Side-chain changes in a minibinder against SETD9

Target, human SET domain-containing protein 9 (SETD9): MPGRLLRGLWQRWRRYKYRFVPWIALNLSHNPRTLRYVPEESKDKVISDEDVLGTLLKVFQALFLNDFNKQSEILSMLPESVKSKYQDLLAVEHQGVKLLENRHQQQSTFKPEEILYKTLGFSVAQATSSLISAGKGVFVTKGLVPKGAVVSMYPGTVYQKYEPIFFQSIGNPFIFRCLDGVLIDGNDKGISKVVYRSCNGRDRLGPLKMSDSTWLTSEIHNPLAVGQYVNNCSNDRAANVCYQEFDVPAVFPIELKQYLPNIAYSYDKQSPLRCVVLVALRDINQGEELFSNYYTIVS

Starting binder: KVRITIEGSGKDFKALLKIKQIMDRAFQIAESLGGEINIEIRHSGKTFTLKITVEGLSEEDAERFAEQIRKIAEQLGVKVEVTIE

Here is the predicted structure of the unmutated complex.
């Protein structure tokens, strides 16, 4: 463009137009933390989709069974094909409730972090980051994370590339961009929080929730759903996790969807729900903070 | 149940910021009152319709909430439609 005046007008126009285009998740800053994204190398993926699915099902099943007394009423409202998977447990639960009433000592449930540890051999939690001025980070609190393990999930409302993300994009550092332009808004405050809750209420089947909303609260039921607080690596802090995309298959057990920390912005039966997991790049010891490679791009 | 409806244009950035202030304030008040908040944003080209629904308020709280939102909108010069159902 000739002349400084014309260039200035184009830059102002570019900033202005991006605030109204649905695929814009930029706060128009060159700050690397403005837009997170899945690295290009994730096309080859560190672990298979089957391994991701297997891990999620194993954890979600353990969380579900840990609180089974509360889940049995939900199961009564579901098709027989779902209930038949739990028929023996429903029979035992009926007998167990009778026995526990007599003994009264078997009613405590484990905390979600304990279930994660019992299931995967490690636990993670958010805490004050070891980086000055970074706010929160995510730490391995117990056990050892083996290379290739699913360590966390990036929570939030999922937008297709054609869907509007107007007010949600203003001043929002928690927008995650997938390789194909799908966006995940992992902000647990303000309009982002309200939008997620609205979508969760829209999709609810009576008492059965079709996504986890507890990541928006101080009492998280899915302990993996802290990925929005994983900080970027730096020269002094090498990355120990990477992002990996995962589409939830159509056959995903309906009774376990309550633990998915993602929900589609629009009701679109044509597209699978996109999730993003964080996968360990190496063994990660107890007490270590997680750091992702925000700019890991494989072309 | 209280319904707030705002229509506008995505071209008017100053208006968008004022509308965001109204939304943030509405969310804060509704949450403090224990209301269940639902939001829907539809757009057609460069225009949008924003609907906020708050349920679970007493009749008295709903009237106070609606009046507070109307006041804030008036002070900011934003046209809003607030109804109680």
């Amino acid at each position: 463009m000739p002349g400084r005046l014309l260039r200035g007008l184009w830059q102002r126009w570019r900033r202005y137009k991006y605030r109204f285009v649905p695929w814009i998740a930029l706060n128009l800053s060159h700050n690397p933390r403005t837009l997170r994204y899945v690295p290009e190398e994730s096309k080859d993926k560190v672990i298979s989709d089957e391994d991701v699915l297997g891990t999620l099902l194993k954890v979600f099943q353990a969380l579900f069974l840990n609180d089974f007394n509360k889940q049995s009423e939900i199961l009564s409202m579901l098709p027989e094909s779902v209930k038949s998977k739990y028929q023996d447990l429903l029979a035992v639960e009926h007998q167990g409730v009778k026995l526990l009433e007599n003994r009264h000592q078997q009613q405590s449930t484990f905390k979600p972090e304990e279930i994660l540890y019992k299931t995967l051999g490690f636990s993670v939690a958010q805490a004050t980051s070891s980086l000055i001025s970074a706010g929160k980070g995510v730490f391995v609190t117990k056990g050892l994370v083996p290379k290739g393990a699913v360590v966390s999930m990036y929570p939030g409302t999922v937008y297709q590339k054609y869907e509007p993300i107007f007010f949600q994009s203003i001043g929002n550092p928690f927008i995650f961009r997938c390789l194909d332009g799908v966006l995940i808004d992992g902000n647990d405050k303000g309009i982002s929080k309200v939008v997620y809750r609205s979508c969760n209420g829209r999709d609810r089947l009576g008492p059965l929730k079709m996504s986890d909303s507890t990541w928006l609260t101080s009492e998280i039921h899915n302990p993996l759903a802290v990925g929005q607080y994983v900080n970027n690596c730096s020269n002094d802090r090498a990355a120990n996790v990477c992002y990996q995309e995962f589409d939830v298959p159509a056959v995903f057990p309906i009774e376990l969807k309550q633990y998915l920390p993602n929900i589609a912005y629009s009701y679109d039966k044509q597209s699978p729900l996109r999730c993003v997991v964080l996968v360990a790049l190496r063994d990660i010891n107890q007490g270590e903070e997680l750091f992702s490679n925000y700019y890991t791009i494989v072309s | 149940k209280v319904r707030i409806t705002i229509e506008g244009s995505g071209k008017d950035f100053k208006a968008l910021l004022k509308i965001k202030q109204i939304m943030d304030r509405a969310f804060q008040i509704a949450e403090s009152l224990g209301g269940e908040i639902n939001i829907e944003i539809r757009h057609s080209g460069k225009t949008f319709t924003l609907k906020i629904t708050v349920e679970g308020l007493s009749e008295e709280d709903a009237e106070r909430f609606a009046e507070q939102i109307r006041k804030i909108a008036e002070q900011l010069g934003v046209k809003v439609e607030v109804t109680i159902e």

All structures and outcomes here are computed predictions, not measurements, and real binding may differ.

1. What is the binding outcome of G10S with M23F? Prediction: a reduction. In a binder loop, Ser10 meets target Phe166, where glycine had no steady contact. In the binder's first helix, Phe23 keeps target Ile191 but trades Phe167 for Val194. The pose shifts, and neither change can be blamed alone. The starting design remains the incumbent, the best so far.

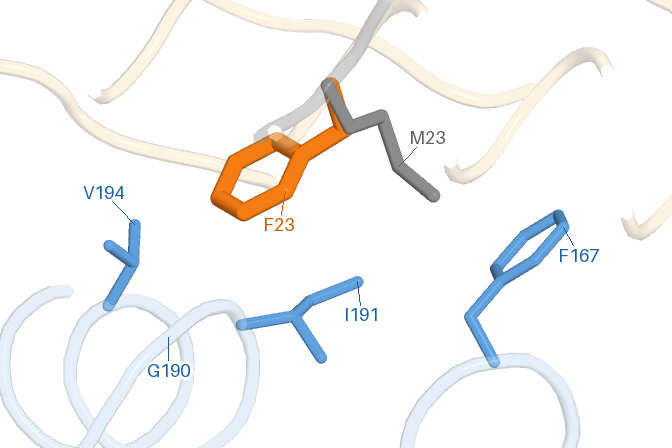
M23F, with the old side chain gray, the new one orange, and target Phe167, Ile191 and Val194 blue. Here and below, any dashes link polar atoms that lie close in one sampled model; the text follows the consensus of the predictions, so the two can differ.

2. Is the G10W mutant a stronger or weaker binder than the incumbent? Prediction: stronger. Binder Trp10 lies against target Phe166, and the pose shifts, bringing binder Phe13 onto target Pro22. The large ring probably covers nonpolar surface that glycine leaves bare. G10W is carried forward.

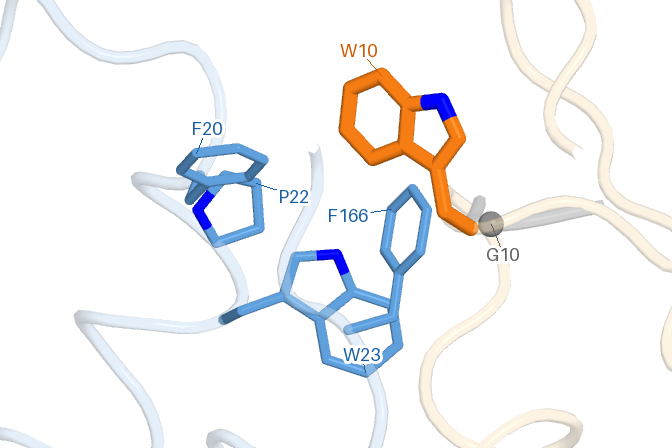
G10W beside target Phe20, Pro22, Trp23 and Phe166.

3. Would N38H be a step backward? Prediction: yes, binding worsens greatly. Asn38, on the binder's second strand, hydrogen-bonds to target Ser198. The mutant cannot be placed reliably on the target, so its contacts offer no explanation.

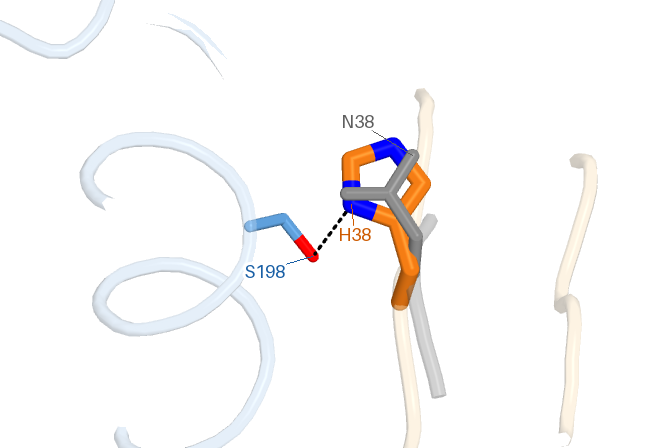
N38H beside target Ser198.

4. Would the L17M mutant bind better or worse than the incumbent? Prediction: worse. In the binder's first helix, Leu17 touches target Ile170, whereas Met17 meets target Asn31. The binder shifts, and its Trp10 and Ile19 leave target Phe166 and Phe167 respectively. Losing that hydrophobic packing may be the cost.

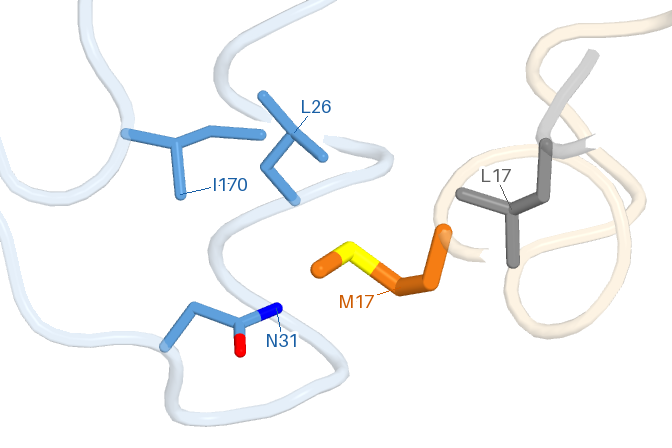
L17M with target Leu26, Asn31 and Ile170.

5. Does the N38Y mutant bind less or more avidly than the incumbent? Prediction: slightly more avidly. Binder Tyr38 replaces the hydrogen bond to target Ser198 with packing, which apparently compensates. Binder Trp10 also gains target Phe167, while binder Phe13 leaves target Pro22. N38Y is kept.

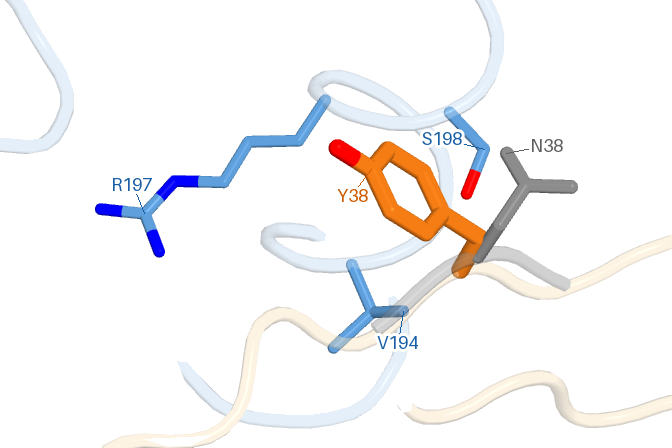
N38Y with target Val194, Arg197 and Ser198.

6. Up, down or flat: binding after L16M? Prediction: up. In the binder's first helix, Leu16 touches target Phe167, while Met16 spans both Phe166 and Phe167. The longer, flexible side chain may fit these rings better. Binder Leu17 also picks up target Ile170, and this mutant becomes the incumbent.

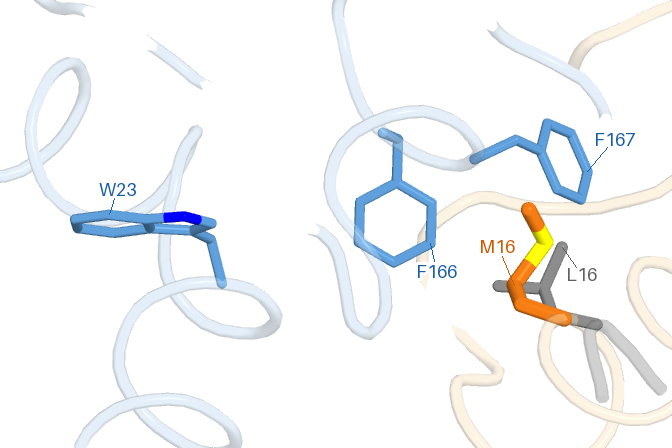
L16M near target Trp23, Phe166 and Phe167.

7. What does Y38A do to binding? Prediction: it reduces it. In this comparison, both tyrosine and alanine only graze target Val194 and Ser198, so local contacts explain little. Farther away, binder Trp10 exchanges target Phe167 for Ile24 and Leu28, which may contribute. The binder keeps Tyr38.

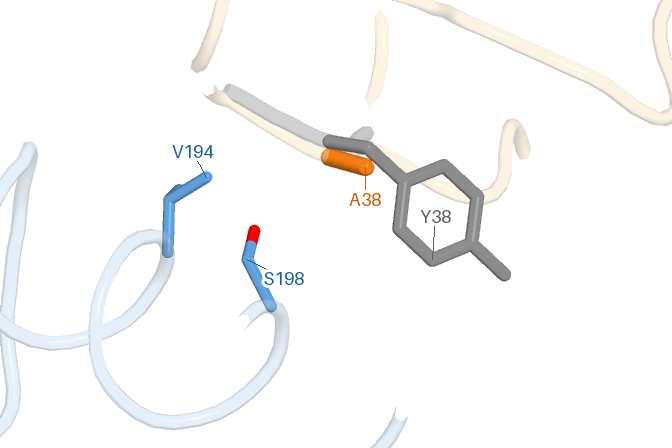
Y38A near target Val194 and Ser198.

8. Is the F27K mutant stronger or weaker than the incumbent? Prediction: neither, about on par. Phe27, in the binder's first helix, covers target Gly190, Ile191 and Val194; lysine keeps Gly190 and Val194. Its hydrocarbon stem may partly stand in for the ring. The change is not kept.

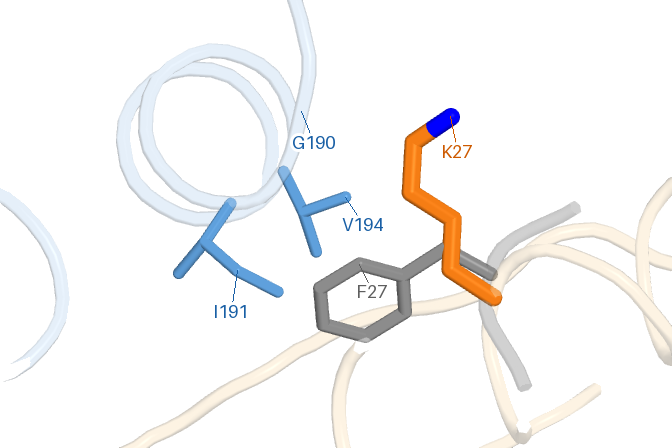
F27K with target Gly190, Ile191 and Val194.

9. Would W10I set this binder back? Prediction: no, it is more like standing still. Binder Ile10 holds target Phe166 but lacks tryptophan's contact with Phe167, suggesting that a smaller hydrophobic side chain can serve here. The incumbent retains Trp10.

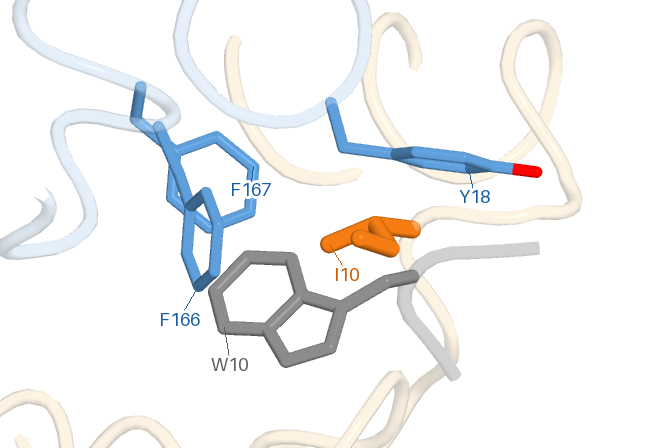
W10I beside target Tyr18, Phe166 and Phe167.

10. Would the F27I mutant bind better or worse than the incumbent? Prediction: far better. Binder Ile27 stays on target Ile191 and Val194 but releases Gly190. Binder Lys20 gains target Ile191, and binder Ile41 gains packing against target Phe167 and a backbone hydrogen bond to Tyr265. The compact, branched side chain may let the binder settle more snugly, outweighing losses such as the salt bridge from binder Glu31 to target Lys193. F27I is carried forward.

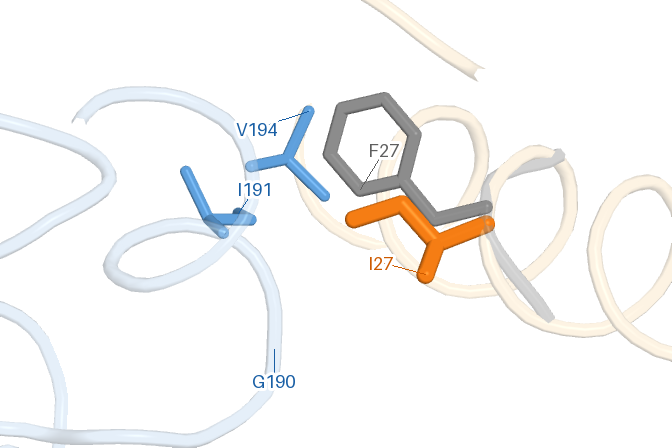
F27I with target Gly190, Ile191 and Val194.

11. Does the mutant with K20H and F48T bind less or more avidly? Prediction: about equally. In the binder's first helix, His20 adds target Phe167 to lysine's partners, Ile170 and Ile191. On its third strand, Thr48 only brushes target Phe167, where phenylalanine rested. A gain and a loss may cancel, but neither is tested alone. The incumbent stands.

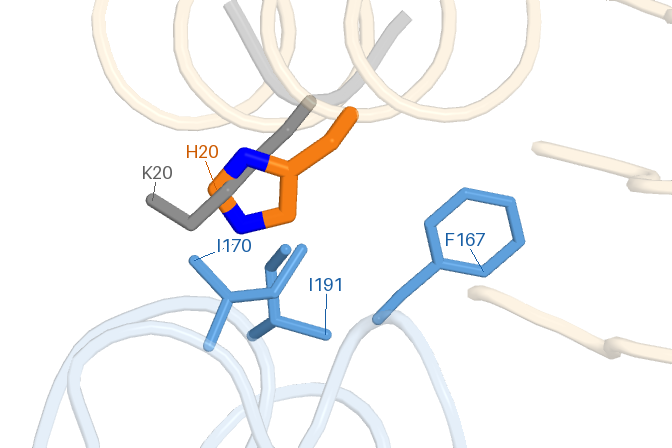
K20H near target Phe167, Ile170 and Ile191.

12. Up, down or flat: binding after F13V with K20Q? Prediction: sharply down. Phe13, in the binder's first helix, rests on target Pro22 and Leu26, while the shorter valine scarcely reaches Leu26. Binder Gln20 keeps target Ile170 but loses Ile191. Either loss of packing could matter, and both changes are dropped.

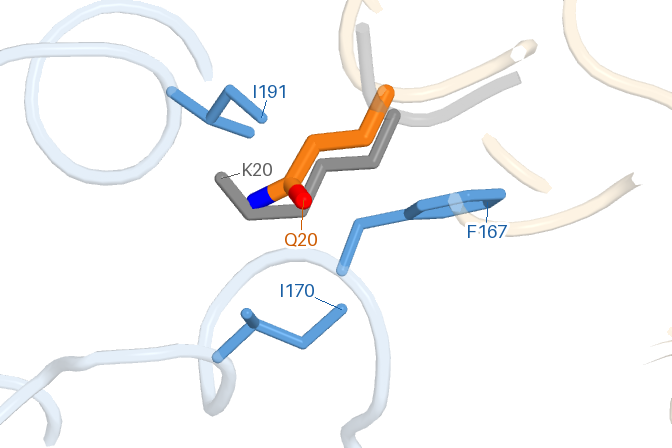
K20Q near target Phe167, Ile170 and Ile191.

13. What is the binding outcome of K11D with K20R? Prediction: no meaningful shift. Binder loop residue Lys11 has no steady partner, whereas Asp11 forms a salt bridge with target Arg14 and a hydrogen bond to Tyr18. Binder Arg20 retains lysine's packing and hydrogen-bonds to the target backbone at Phe167 and Ile170. The cost of stripping water from these charged groups may offset the new bonds. Neither change is kept.

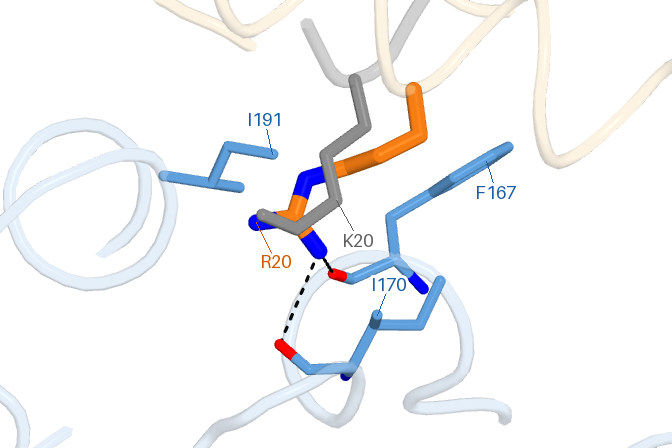
K20R near target Phe167, Ile170 and Ile191.

14. Is the mutant with K20I and Y38N stronger or weaker than the incumbent? Prediction: much weaker. Binder Ile20 swaps target Ile191 for Phe167, which binder Trp10 and Met23 both lose. Binder Asn38 returns from packing to hydrogen bonding with target Ser198. Asparagine trails tyrosine only slightly in mutant 5, so K20I may matter more, though it is not isolated.

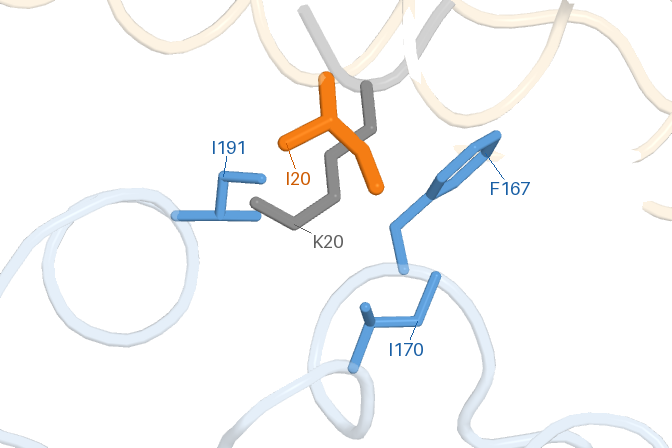
K20I near target Phe167, Ile170 and Ile191.

15. Would W10Y with I39Y be a step backward? Prediction: yes, a large one. Binder Tyr10 keeps target Phe166 but loses Phe167. On the binder's second strand, Tyr39 trades target Val194 for Ile191 and Val195, retaining its backbone hydrogen bond to Ser198. Binder Tyr38 and Ile41 lose target Ser198 and Tyr265 respectively. Extra bulk may displace the strand, though the changes cannot be separated.

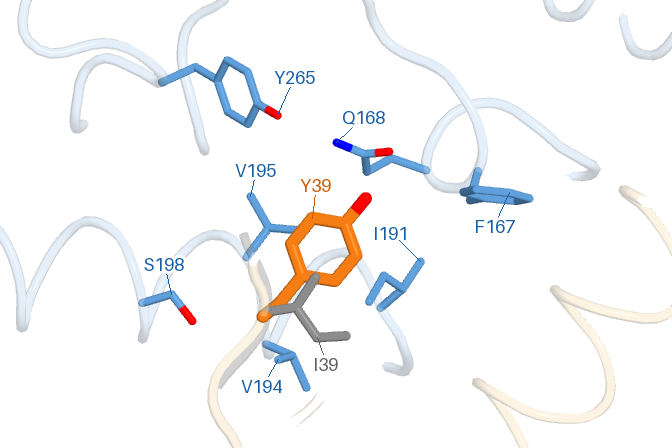
I39Y among target Ile191, Val194, Val195, Ser198 and Tyr265.

The best design overall is mutant 10, which carries G10W, L16M, F27I and N38Y and is predicted to bind far better than the start.

Final binder: KVRITIEGSWKDFKAMLKIKQIMDRAIQIAESLGGEIYIEIRHSGKTFTLKITVEGLSEEDAERFAEQIRKIAEQLGVKVEVTIE

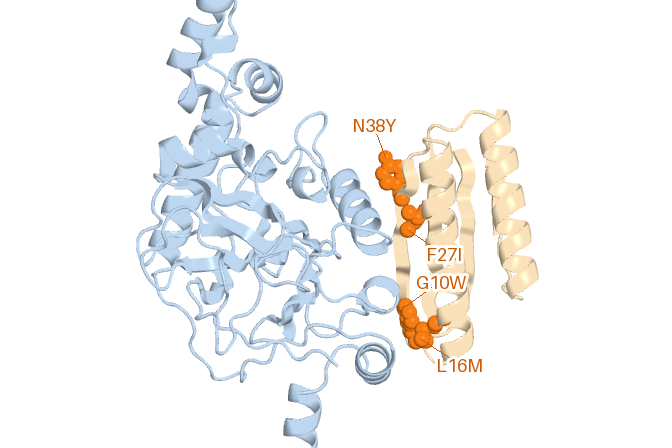
The final complex, with the target pale blue, the binder pale orange and side chains that differ from the start as orange spheres.

The predictions favor hydrophobic cover for target Phe166 and Phe167: tryptophan or isoleucine at binder position 10 and methionine at 16, supported by binder Ile19, Met23 and Phe48. Against target Ile191 and Val194, they prefer compact isoleucine at binder position 27. Along the binder's second strand, Ile39 and Ile41 supply backbone hydrogen bonds to target Ser198 and Tyr265, and tyrosine has a slight edge over asparagine at 38.

Paired changes suggest, less firmly, keeping binder Phe13 against target Pro22 and Leu26, avoiding extra bulk at binder position 39, and giving position 20 a side chain that spans target Ile170 and Ile191, as lysine, histidine and arginine do. The predictions disfavor methionine at binder position 17 and histidine or alanine at 38, and extra polar bonds alone promise no gain.